The binder covers a largely helical patch on a MerR family transcriptional regulator from Actinomycetes, where histidine and tyrosine side chains lie among several arginines.

The target sequence is: MGLPSDRLSIGDVASSIGLSVHALRYFEREGLLLRPIERAGSKHRMYDASDVDWLLLINRFRESGMPIATIRQFAQLVRSGPGNEADRLQILRAHEAAIEQKIATLRENLDVIRTKVAIYADHVAHGTAVGVWSPRPSSQQEDDERSRGETHDGSKEKES

The starting minibinder, of 70 residues, is: MSKEENKRLGEKYKKEYPEQYEEFMKTGGPDYVNPDDDGDGLSDYEKLLDAYVAFLFFMKDKGYINEEIK

Structure prediction before any mutation:
Amino acid sequence: MGLPSDRLSIGDVASSIGLSVHALRYFEREGLLLRPIERAGSKHRMYDASDVDWLLLINRFRESGMPIATIRQFAQLVRSGPGNEADRLQILRAHEAAIEQKIATLRENLDVIRTKVAIYADHVAHGTAVGVWSPRPSSQQEDDERSRGETHDGSKEKES
Amino acid sequence: MSKEENKRLGEKYKKEYPEQYEEFMKTGGPDYVNPDDDGDGLSDYEKLLDAYVAFLFFMKDKGYINEEIK
């Protein structure tokens, strides 16, 4: 007979880890769990604390971008028992490298965005048009044509 | 809640990416869209939501979307 104090319904587990019951059923159908989930006499899935701990871990893998097939492979290694920790480590190191590459790419993209943010923040603060995309002004107060008249080479025409 | 968001995203991406939905259906999708009824007692609506979640995971694993799937 099972241990009654640890038994959780699929709904309880979903609430505790922040997933839908549909995602939990998906994980089960994709072979990501360490053991078959027992059904109570009413045929409802019954999870225990170790199932929850495992689900928390593989959800972290998923949130960090590990493909479902790779999570399945990792689960298979764990189900096989001790002795293959080097194989598990290789999976984790490969994923670490993939994440590092994604971070590097995102940082490059972020630098482009930060440049635009700085340009636009300066224009919002100072009302200049230099370096921004804008329609042609109806007056000549905001572009090079203004510099011919009253306002010379003001700082408005400097760009770094 | 998560049910409603997964339904909304599943419907959205099925409409926006019909060729990718067909790809899903050619691989593992039928097992989710028409699962064996093994006495789980799941309603047709619950089965639909399961299928949408499976489709969303498929789309994310393939790199077509970058949603957080709950």

The binder's third helix lies across target His22, Arg25 and Tyr26, its second helix meets target Arg29 and Glu30, and the acidic loop between them reaches target Arg39 and Arg45. All structures and binding effects described here are computed and await experimental testing. Each step mutates the template, the best design so far.

The first step, A51L/K70R, alters binder Ala51, which has no stable target contact, and Lys70, whose backbone hydrogen-bonds to target Ser20. Predicted binding is essentially unchanged, and the template stays. Arg70 keeps those bonds and reaches target Gly18, Leu19 and Glu63, but its salt bridge to Glu63 may be offset by the nearby positive charge of target Arg62.

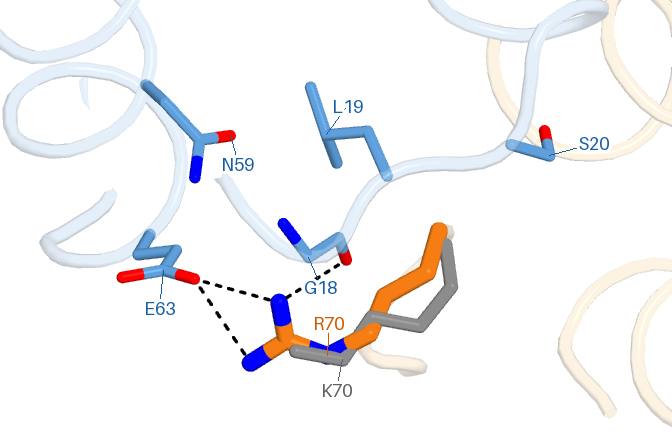
K70R near target Gly18, Leu19, Ser20 and Glu63, with the old side chain gray, the new one orange and target residues blue. Here and below, any dashes link polar atoms that lie close in one sampled model; the text counts only contacts that most of the models share.

K70R is next made alone, at the same contact with target Ser20. It is neither a better nor a poorer predicted binder and is set aside. Arg70 adds a hydrogen bond to the backbone of target Gly18, while binder Ser2 and Asn6 lose hold of target Ser20, plausibly an even exchange.

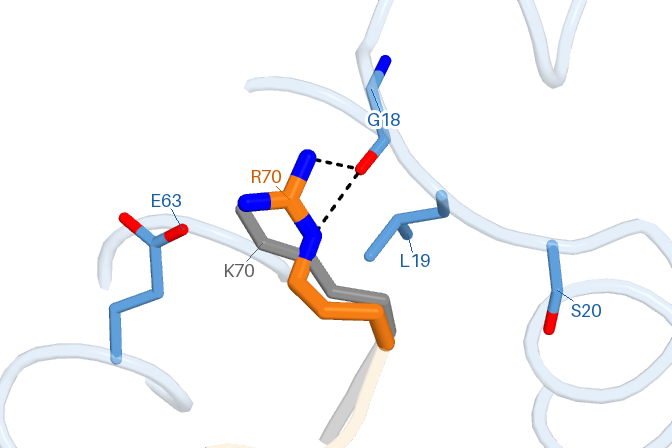
K70R beside target Gly18, Leu19, Ser20 and Glu63.

S2Y/I69E replaces binder Ser2, which rests against target Ser20, and binder Ile69, whose backbone bonds to target Arg62. The result is a far poorer predicted binder. It cannot be placed reliably on the target, so contacts offer no explanation and neither mutation can be singled out.

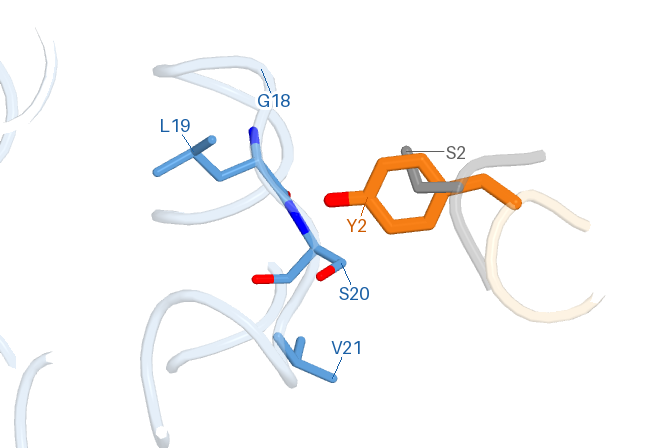
S2Y overlaid on the template's pose, near target Leu19, Ser20 and Val21.

G28I adds a branched side chain at Gly28, in the binder's second helix, which makes no lasting target contact. This variant is a better predicted binder and becomes the template. Ile28 also stays clear of the target, but binder Pro35 now leans on target Arg29. The benefit is probably indirect, perhaps because replacing a flexible glycine steadies the helix.

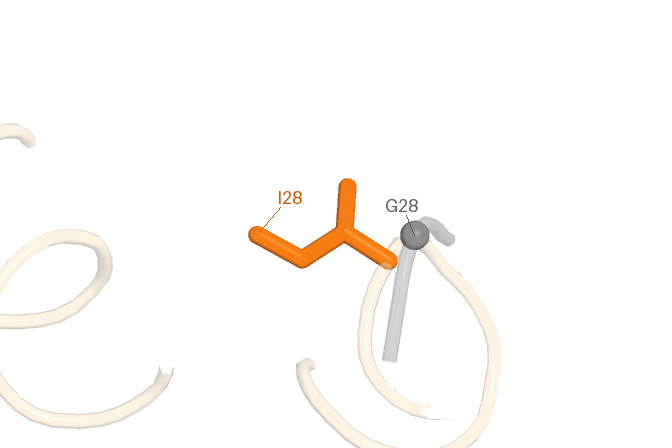
G28I, with no target residue near enough to be drawn.

L42G removes the side chain of Leu42, a binder loop residue lying against target Arg25. Predicted binding stays level, and leucine is retained. Gly42 gives up the contact, but binder Asp38 and Asp40 form new polar interactions with target Arg45, which may compensate.

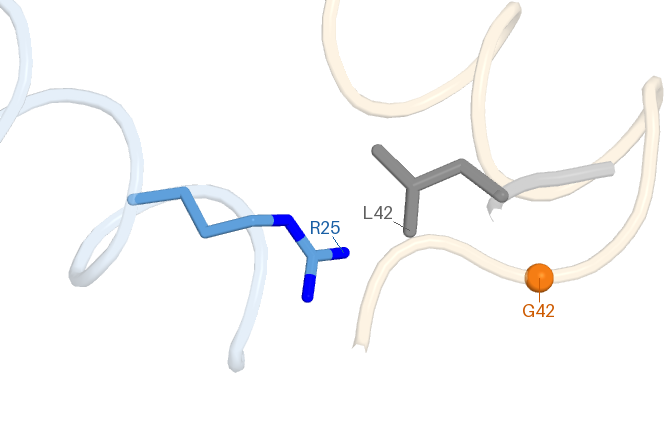
L42G next to target Arg25.

In Y32N/D36W, the binder loses Tyr32, which lies against target Tyr26 and Arg29 and hydrogen-bonds to Glu30, along with its own Asp36, which has no regular partner. The pair makes a poorer predicted binder. Asn32 no longer engages the target, whereas Trp36 settles against target Arg29. Loss of the tyrosine's contacts is a plausible cause, although the mutations are not tested separately.

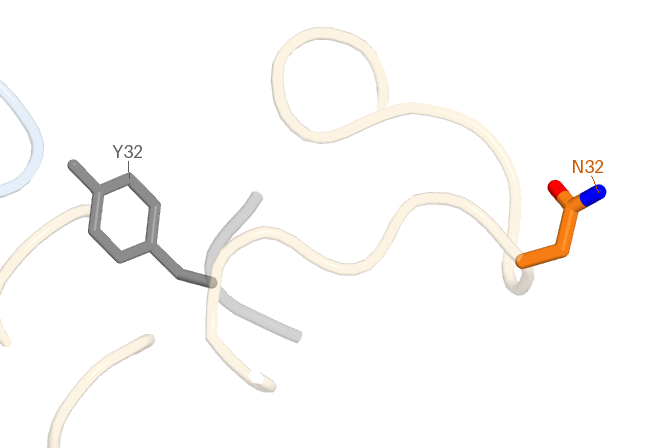
Y32N with the earlier binder overlaid on the new pose and no target residue close enough to draw.

D61M affects Asp61 in the binder's third helix, which touches target Ile68 and hydrogen-bonds to its backbone. A much poorer predicted binder results, with no dependable bound arrangement. Methionine cannot reproduce a carboxylate's bond to a backbone amide, which suggests that this bond anchors the end of the helix.

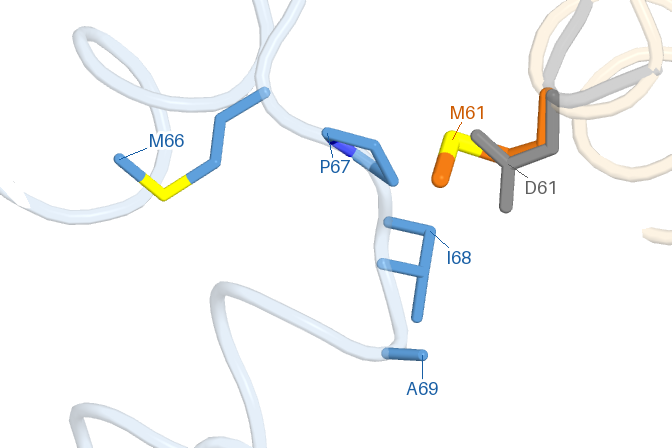
D61M overlaid on the template's pose, beside target Met66, Pro67, Ile68 and Ala69.

E46Q neutralizes Glu46, at the other end of that binder helix, where it touches target His22 and forms a salt bridge with Arg25. This is a far poorer predicted binder. Gln46 still touches the histidine, but the bridge is gone, as is another between binder Asp50 and target Arg29. Because glutamine nearly preserves the shape, charge is the likely requirement.

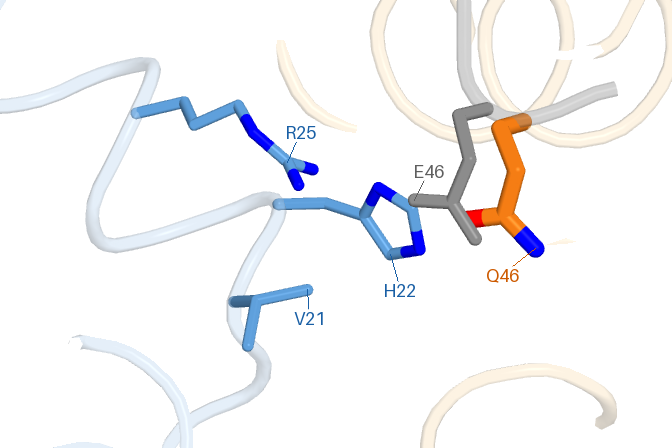
E46Q with target Val21, His22 and Arg25.

D40E lengthens Asp40, a binder loop residue paired with target Arg39 and Arg45, by one methylene group. The mutation yields a better predicted binder and joins G28I in the template. Glu40 keeps both salt bridges, and binder Asp37 gains one with target Arg39. The extra reach may let the acidic loop fit these arginines more comfortably.

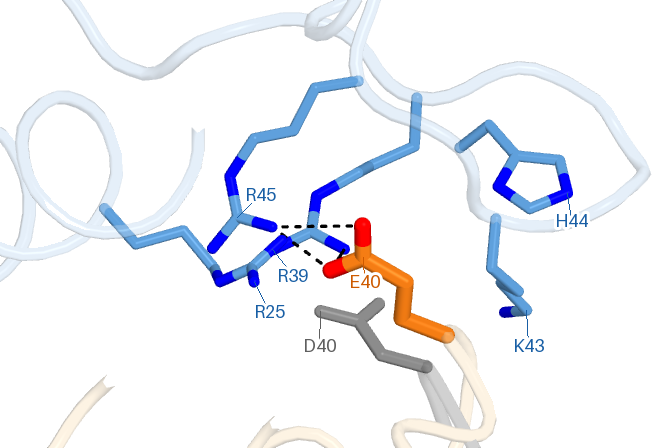
D40E among target Arg25, Arg39, Lys43, His44 and Arg45.

E46I puts a hydrophobic side chain in place of binder Glu46, the partner of target Arg25. The variant is a much poorer predicted binder, and its position on the target is uncertain. Isoleucine, like glutamine, offers the arginine no countercharge, supporting the inference that this position needs an acid.

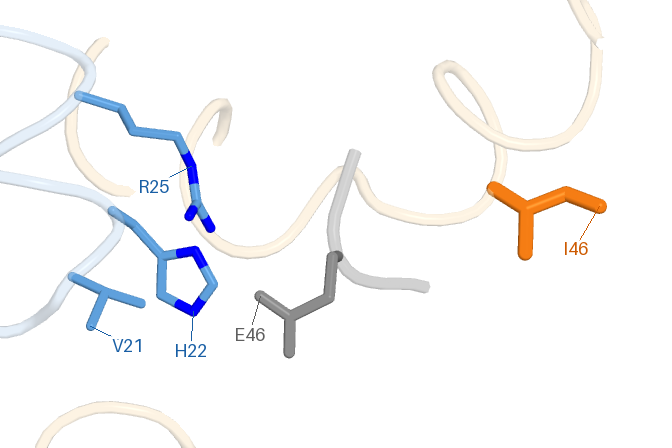
E46I overlaid on the template's pose, near target Val21, His22 and Arg25.

L42W/V53Y enlarges two binder residues: Leu42, against target Arg25, and Val53, against target His22 and Ala23. Together they give a far poorer predicted binder. Trp42 spreads over target Val21, His22 and Arg25, and Tyr53 keeps the valine's partners, but binder Glu46 loses its salt bridge. Either ring, or both, may crowd this part of the interface.

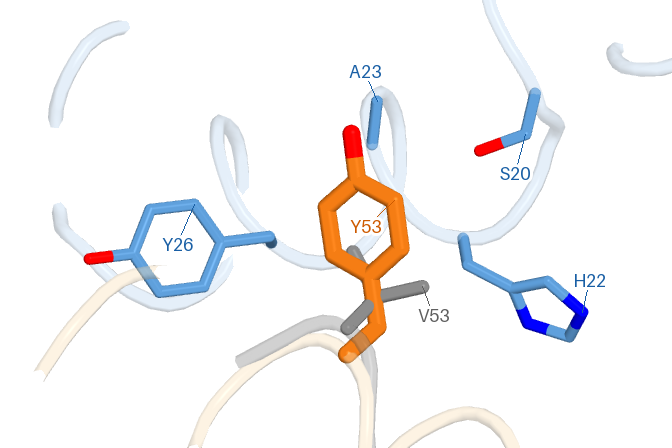
V53Y facing target Ser20, His22, Ala23 and Tyr26.

K70M removes the side-chain charge of binder Lys70, whose backbone bonds to target Ser20. It is a comparable predicted binder and is not adopted. Met70 makes the same bonds, as arginine does, so this position appears to work mainly through its backbone.

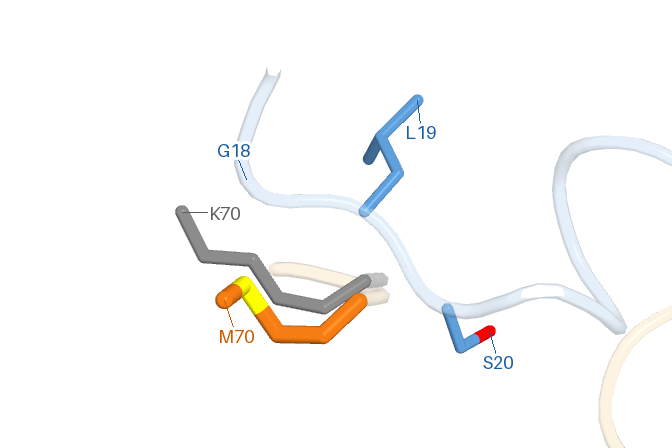
K70M beside target Gly18, Leu19 and Ser20.

S2L changes binder Ser2, which in this template only grazes target Ser20. Predicted binding hardly moves, and serine remains. Leu2 lies against target Leu19 and Ser20, but such packing near a chain end seems to add little.

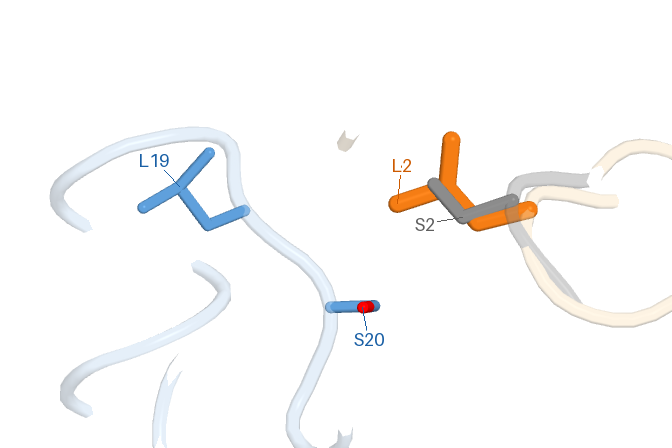
S2L with target Leu19 and Ser20.

A54S adds a hydroxyl to Ala54, where the binder's third helix meets target Tyr26. The outcome is a poorer predicted binder. Ser54 only brushes the ring, and binder Asp50 loses its salt bridge to target Arg29. A methyl group probably suits this aromatic surface better than a hydroxyl that must shed water.

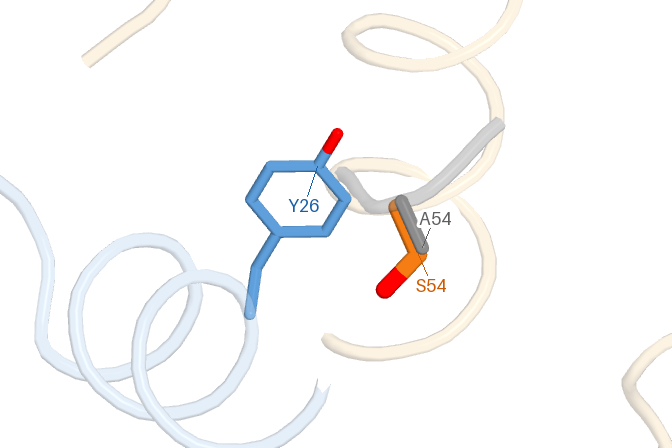
A54S opposite target Tyr26.

N6I/D31K alters two lightly engaged binder residues, Asn6 in the first helix, near target Ser20, and Asp31 in the second, near target Arg29. The double mutant is a better predicted binder, and both mutations enter the template. Ile6 rests on target His22, while Lys31 hydrogen-bonds to the backbone of target Arg29 and forms a salt bridge with Glu30. Added packing and better charge matching could each contribute, and their shares are unresolved.

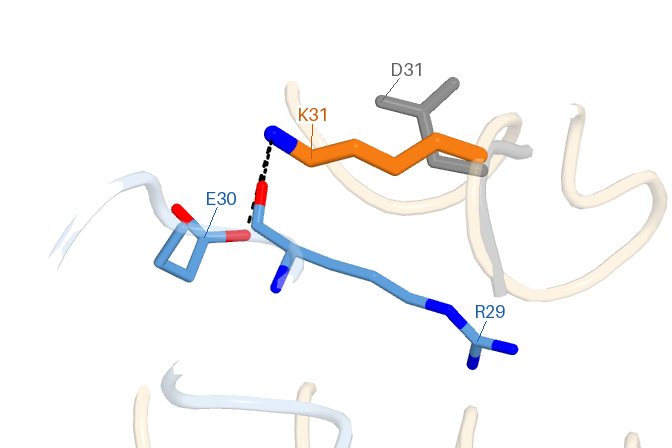
D31K beside target Arg29 and Glu30.

D50L replaces Asp50 in the binder's third helix, which hydrogen-bonds to target His22 and forms salt bridges with Arg25 and Arg29. It produces a far poorer predicted binder. Leu50 touches all three and target Tyr26 as well, but nonpolar contact apparently cannot replace a carboxylate between two arginines.

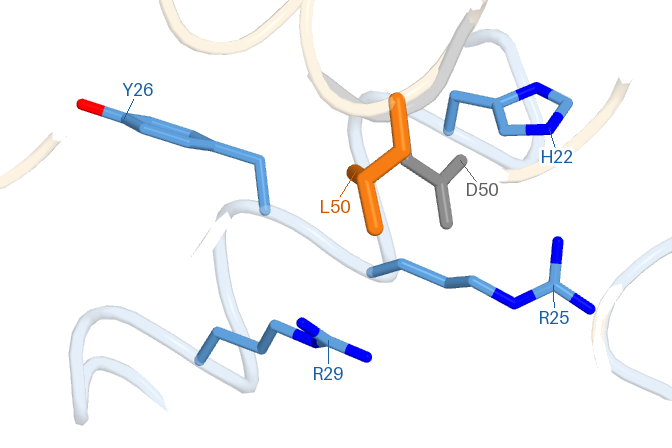
D50L among target His22, Arg25, Tyr26 and Arg29.

The best design overall is G28I/D40E/N6I/D31K, a far better predicted binder than the starting design, with a confidently modelled interface.

Its sequence is: MSKEEIKRLGEKYKKEYPEQYEEFMKTIGPKYVNPDDDGEGLSDYEKLLDAYVAFLFFMKDKGYINEEIK

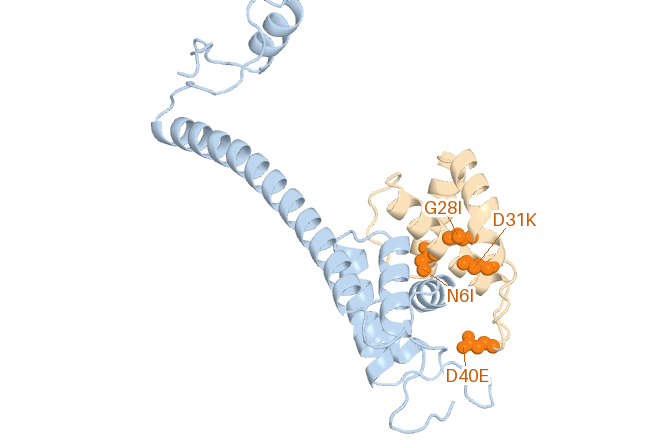
The final complex, with the target pale blue, the binder pale orange and side chains that differ from the start as orange spheres.

The predictions favor a binder that meets this target's arginines with acids: Glu46 and Asp50 at target Arg25, Asp50 also at target Arg29, and an acidic loop with Glu40 toward target Arg45. They also favor binder Asp61 at the backbone of target Ile68. Against target His22, Ala23 and Tyr26, the preference is for compact nonpolar side chains, alanine at binder position 54 and probably valine at 53. In the binder's second helix, isoleucine is preferred to glycine at 28, while support for its Tyr32 and Lys31, and for Ile6 in the first helix, comes from paired mutations. The single changes tried at binder positions 2 and 70 make little predicted difference. What the predictions discourage most is removing the carboxylates at 46, 50 or 61, or placing large aromatic residues at 42 and 53 together.